# Fitting a minibinder to a charged face of an archaeal regulator

How does a small protein grip a surface crowded with flexible, water-loving side chains? This site on an archaeal metal-dependent transcriptional regulator is rich in lysine, yet it also displays glutamates and exposed tyrosines, so a partner faces both signs of charge as well as aromatic rings.

Target sequence: MRRREEEYLEAMYILMKRKKVIRVKDLSKILKVKPPSVIGYLKKLAEKGLIHYEKYEYIFLTDKGLAVAERIYKRHMALKDFLSEILMLPNEVAERDACEMEHVLQDITLKRIVKLTEFIKKHSEKSPQFLGALKEHLIV

Starting binder, a helical protein of 79 residues: MLSFEEILKKIEEKAAADFEVEKKIVAIHEANGGKPIDNPELKALNQQDQDLFVEAYELAGDNEELIAAYFEAFDKAGQ

This is the structural model for those sequences.
Amino acid sequence: MRRREEEYLEAMYILMKRKKVIRVKDLSKILKVKPPSVIGYLKKLAEKGLIHYEKYEYIFLTDKGLAVAERIYKRHMALKDFLSEILMLPNEVAERDACEMEHVLQDITLKRIVKLTEFIKKHSEKSPQFLGALKEHLIV
Amino acid sequence: MLSFEEILKKIEEKAAADFEVEKKIVAIHEANGGKPIDNPELKALNQQDQDLFVEAYELAGDNEELIAAYFEAFDKAGQ
């Protein structure tokens, strides 16, 4: 239930950044959910004060909804950065795993992943061969 | 009973029409600085956009290939 809510809000946030408008068809595609189910869930989010949704009007995030959406989006980006840059996973694998992890990790776990990522990146700047050695260890 | 090709054609026509509707929606949105507005024209366009997609989805009847064809035709119209 909380995960579904977060998935909708994150999708809306991404759509606002890319297309400037939120539409049922785009949510249906991103979330892989049938249009009647999307429309029904939008009403639930509006009742919770997370979005503004009136029949055939703009769909947009309230301040409350935006705060949640931004938090989840930032968690996604941080996890994607770690998975792609540090674990050197293929982009599609890193994206899929980030999408799964962002909803379930406790904040302390994510904060330490961010700190670990920063630490490794900083050391790679001082020792250019560090990431090469890491790559050989992880992949071979 | 409509054939797969007849359904596909109807879906592609709806997607092309929806692209033209979305162009108008985006233009109005950008003209207002990306802010929500209470606009009867925009409300009618949003209704058209939603109805076109819902009708196409109903024609597709959960057929994933036909649903994908909607989005492919929509994207093609934007080229």

Every structure here is modelled, and every verdict on binding is a prediction drawn from that model, not a measurement. Each design modifies the running best, initially the starting binder. Residues belong to the binder unless identified as the target's.

## The flanking helices

Design 1 combines Val26Gln in helix 1 with Phe71Glu in helix 3. Val26 grazes target Val21 and Arg23, while Phe71 rests against target Lys25 and Lys29. The pair is predicted to impair binding. Gln26 hydrogen-bonds to the target backbone at Lys19 and Val21, but Glu71 finds no stable partner. A ring lying along the lysines' carbon chains may be worth more than a nearby negative charge.

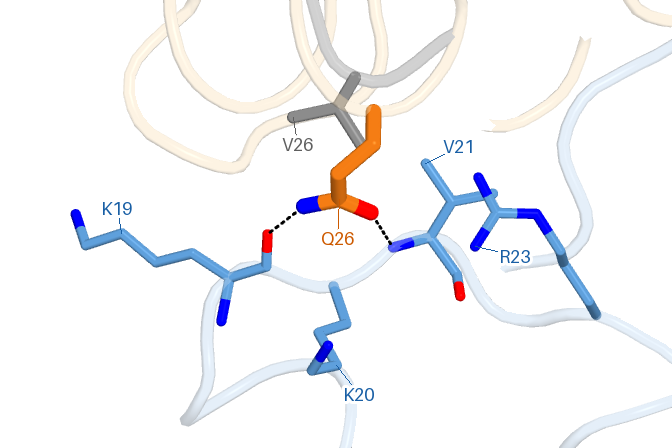
Val26Gln near target Lys19, Lys20, Val21 and Arg23, with the old side chain gray, the new one orange and target residues blue. Dashes in these pictures mark polar contacts in a single prediction; only those that persist from model to model count as bonds in the text.

## Helix 2 and the loop before it

Design 2 makes Gln47Arg, where the glutamine lies against target Tyr56. The change is predicted to be tolerated, without gain, and is not kept. Arginine touches the same ring, suggesting that its charge adds little.

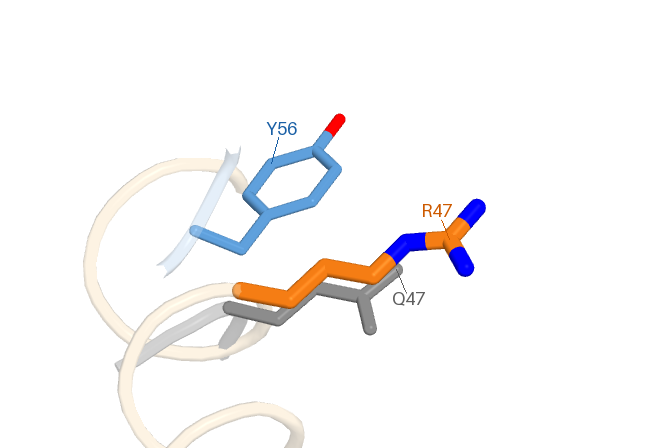
Gln47Arg beside target Tyr56.

In design 3, Asn46Leu replaces a residue that touches target Tyr56 and hydrogen-bonds to its backbone. The modelled interaction is about the same, so the starting binder stays. Leucine contacts target Arg23 instead, and Asp51 gains a hydrogen bond to target Tyr56, perhaps offsetting the lost one.

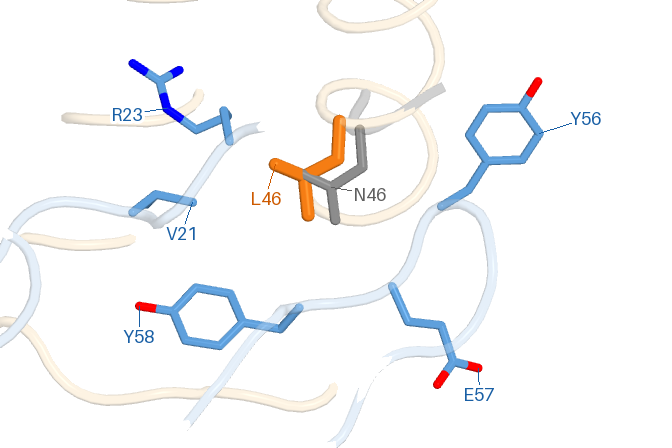
Asn46Leu among target Arg23, Tyr56, Glu57 and Tyr58.

Design 4 pairs Asp38Lys with Gln50Glu. Loop residue Asp38 sits near target Glu57, and Gln50 contacts target Ile39 and Tyr56. The calculation favors this design, which becomes the running best. Lys38 forms a salt bridge with target Glu54, while Glu50 retains only the tyrosine contact. Turning repulsion into attraction plausibly helps, although neither change is tested alone.

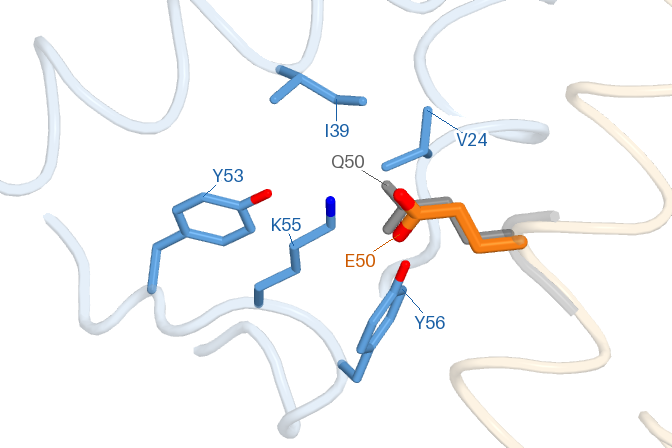
Gln50Glu with target Ile39, Tyr56 and their neighbors.

Design 5 tries Lys38Arg and Tyr57Phe. Lys38 pairs with target Glu54, and Tyr57 covers target Lys34 and Pro35. The modelled interaction gets weaker. Arg38 reaches both target Glu54 and Glu57, but Phe57 keeps only the proline contact. An extra exposed salt bridge may not repay lost packing.

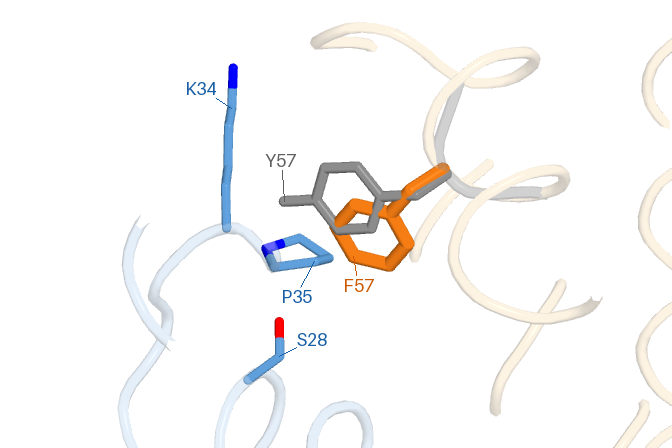
Tyr57Phe near target Ser28, Lys34 and Pro35.

Design 6 introduces Asn46Gln and Gln47Val. Both old residues touch target Tyr56, and Asn46 also bonds to its backbone. The combination is predicted to be severely damaging. Both replacements still touch that tyrosine, but the backbone bond disappears, as does one from His29 to target Lys20. Design 3 tolerates those same losses, so the cause may include a poor fit of the longer glutamine or valine's low helix propensity.

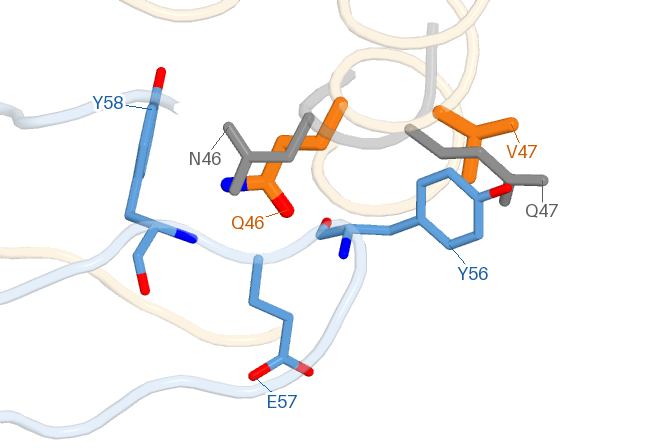
Asn46Gln and Gln47Val beside target Tyr56, Glu57 and Tyr58.

## The basic patch and its neighboring tyrosines

Design 7 makes Glu22Gln and Phe74Leu. Glu22 forms salt bridges with target Arg23 and Lys25, and Phe74 leans on that same lysine. Predicted binding is essentially unchanged, and design 4 remains the running best. Both new residues only skim the target. Either the old contacts are dispensable, or new ones, such as a hydrogen bond from Asn46 to target Tyr58, compensate.

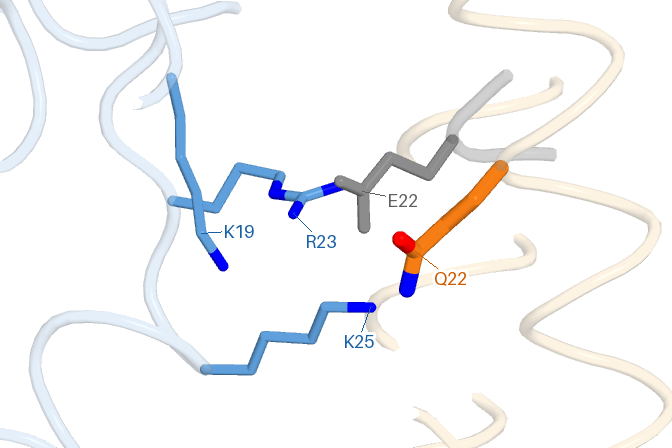
Glu22Gln near target Lys19, Arg23 and Lys25.

Design 8 joins Phe53Met to Asp62Glu. Phe53 sits against target Lys25, Ser28 and Pro35, while Asp62 pairs with target Lys34. The calculation disfavors the result. Glu62 preserves the salt bridge, Met53 trades target Ser28 for target Val24, and Tyr57 slips off target Lys34. A flexible chain may fill this spot less well than a ring, though the longer acid could also contribute.

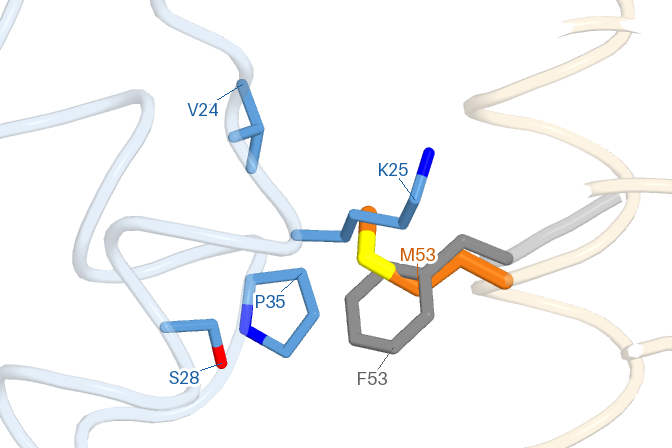
Phe53Met among target Val24, Lys25, Ser28 and Pro35.

Design 9 carries only Leu42Ile, at a contact with target Tyr58. It is predicted to improve binding and becomes the running best. Isoleucine touches the same ring, while Glu22 switches a salt bridge from target Arg23 to target Lys19. The gain belongs to this change, but the contacts do not clearly explain it.

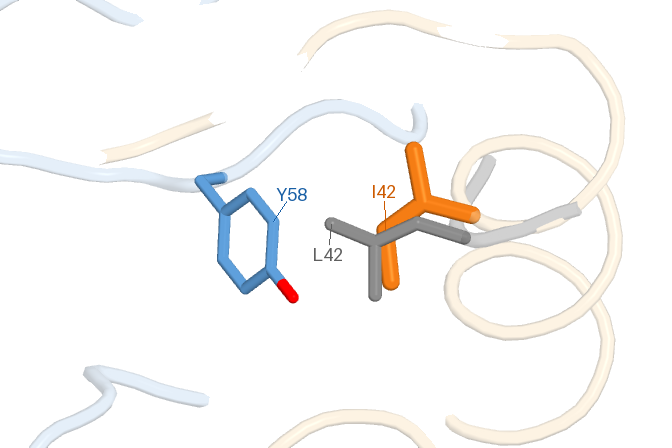
Leu42Ile beside target Tyr58.

Design 10 combines Asp49Gln and Tyr57Gln. Asp49 bridges target Arg23 and Lys25, and Tyr57 lies over target Lys34 and Pro35. Together the changes are predicted to be damaging. Gln57 keeps both neighbors, but Gln49 offers just a hydrogen bond to the arginine. Removing a negative charge from between basic side chains is a likely cost.

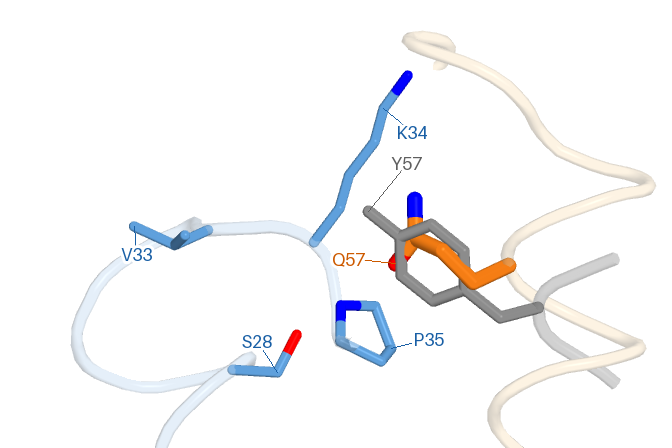
Tyr57Gln near target Ser28, Val33, Lys34 and Pro35.

Design 11 makes Lys38Asp and Asn46Leu. Lys38 pairs with target Glu54, and Asn46 now hydrogen-bonds to target Arg23 as well as the backbone of target Tyr56. The modelled interaction weakens. Asp38 has no lasting contact, and Leu46 lies against target Tyr56, Glu57 and Tyr58 without those bonds. Since Asn46Leu alone is tolerated in the starting binder, the charge reversal is the stronger suspect.

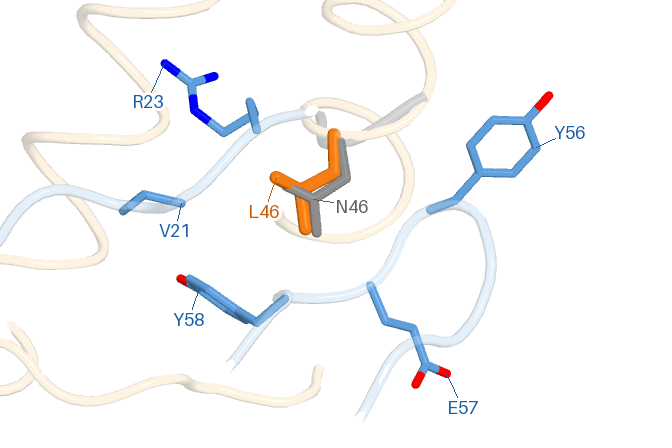
Asn46Leu with target Arg23, Tyr56, Glu57 and Tyr58.

Design 12 brings Glu22Tyr and Glu30Pro into helix 1. Glu22 bridges target Lys19 and Lys25, while Glu30 just brushes target Lys20. This pair is disfavored by the calculation. Tyr22 bonds to the backbone of target Lys19, and Pro30 meets target Tyr58 and Phe60. Tyrosine's bulk or proline's tendency to disrupt helices may outweigh these contacts.

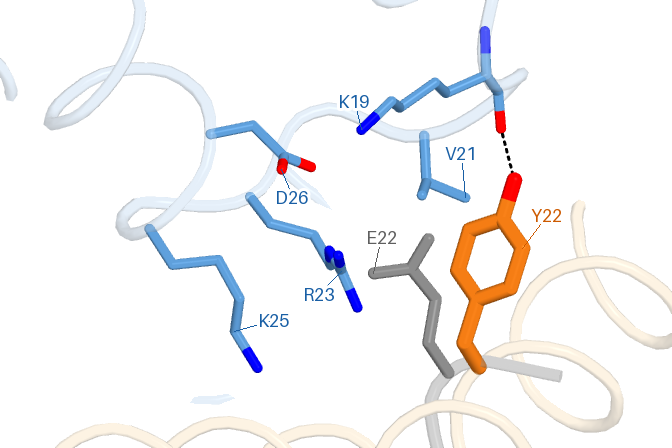
Glu22Tyr among target Lys19, Val21, Arg23 and Lys25.

Design 13 couples Lys43Arg with Phe53Met. Lys43 touches target Tyr56, and Phe53 contacts target Lys25, Ser28 and Pro35. The changes are predicted to impair binding. Arg43 gains a salt bridge to target Glu57, while Met53 again leaves the serine for target Val24. Two setbacks sharing this methionine suggest that the ring matters, although neither isolates it.

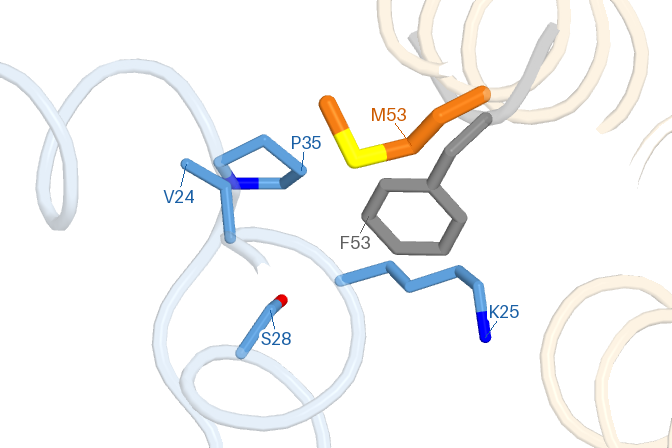
Phe53Met beside target Val24, Lys25, Ser28 and Pro35.

Design 14 makes Glu22Tyr and Ile42Leu, replacing an acid paired with target Lys19 and Lys25 and a side chain resting on target Tyr58. The modelled interaction gets weaker. Tyr22 exchanges the salt bridges for a backbone bond and packing against target Val21 and Arg23, and Leu42 still meets the tyrosine. Undoing design 9 probably costs something, so the share due to Tyr22 is uncertain.

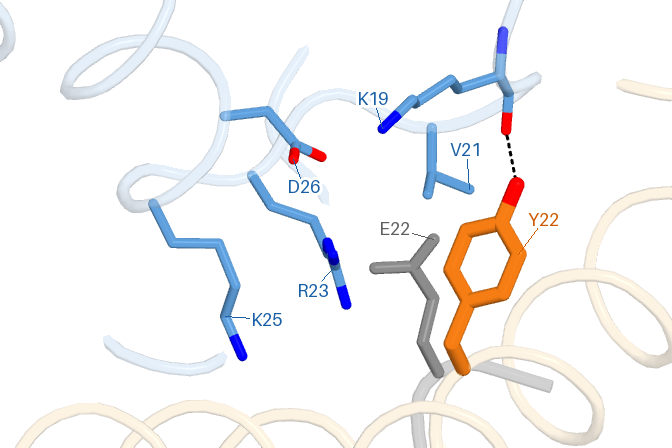
Glu22Tyr near target Lys19, Val21, Arg23 and Lys25.

Design 15 pairs Ile42Ala with Asp49Glu. Ile42 contacts target Tyr58, and Asp49 bridges target Arg23 and Lys25. The combination is predicted to be advantageous and becomes the running best. Both positions keep their partners, and Lys43 gains a salt bridge to target Glu57. A smaller side chain and a longer acid may together let helix 2 settle more comfortably.

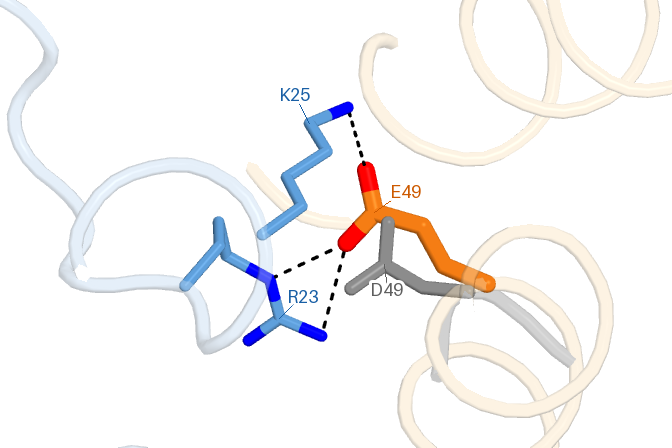
Asp49Glu with target Arg23 and Lys25.

Design 16 tries Ile25Tyr and Phe71Gln. Ile25 nestles against target Arg23 and Tyr58, and Phe71 against target Lys25 and Lys29. The calculation disfavors this design. Tyr25 contacts target Val21, Tyr58 and Phe60 in a shifted pose, Gln71 has no consistent partner, and Asp18 loses its salt bridge to target Lys25. Losing Phe71 may hurt, as in design 1, and the bulkier Tyr25 may displace the binder.

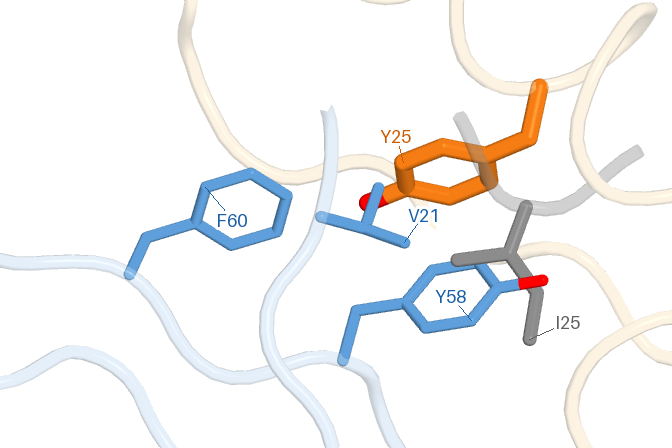
Ile25Tyr near target Val21, Tyr58 and Phe60, with the old binder superimposed on the new pose.

Design 17 applies Lys38Asp and Asn46Leu to design 15, where Lys38 still pairs with target Glu54 and Asn46 bonds to target Arg23 and Tyr56. The pair is predicted to impair binding greatly. Asp38 finds no steady partner, and Leu46 touches target Glu57 and Tyr58. The penalty exceeds that in design 11, perhaps because this arrangement depends more on the lost polar contacts.

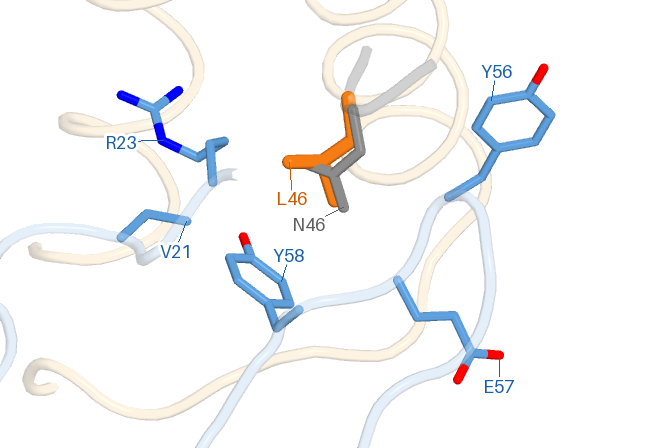
Asn46Leu near target Arg23, Tyr56, Glu57 and Tyr58.

## The interface as a whole

Design 15 is the overall best, with predicted binding far better than at the start. It carries Asp38Lys, Leu42Ala, Asp49Glu and Gln50Glu.

Final sequence: MLSFEEILKKIEEKAAADFEVEKKIVAIHEANGGKPIKNPEAKALNQQEEDLFVEAYELAGDNEELIAAYFEAFDKAGQ

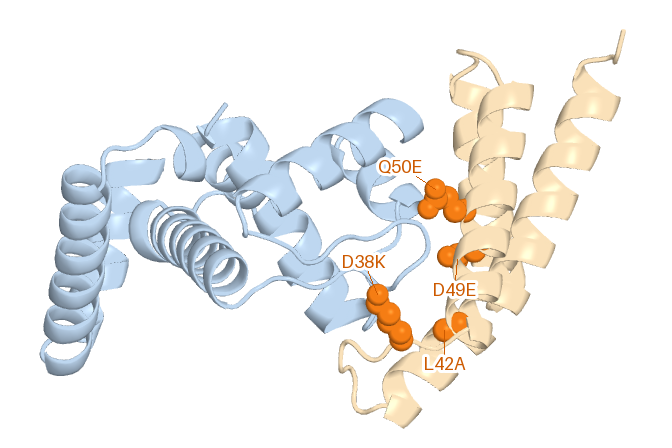
The final complex, with the target pale blue, the binder pale orange and side chains that differ from the start as orange spheres.

The predictions favor matching charge locally. Glu49 faces target Arg23 and Lys25, with Asp18, Glu22 and Asp62 also meeting target lysines, while Lys38 and Lys43 answer target Glu54 and Glu57. Beside the target's tyrosines, the favored arrangement has Ala42, Glu50 and a hydrogen-bonding Asn46. Aromatic side chains at binder positions 53, 57 and 71 cover target lysine chains and target Pro35.

The calculations argue against an acid at binder position 38, a neutral residue at 49, tyrosine at 22 or 25, proline in helix 1, and replacing Phe53, Tyr57 or Phe71. Asn46 deserves caution too, since both of the largest predicted losses include its replacement. Most of these preferences are inferred from paired changes, so they are firmer for the combinations than for any single residue.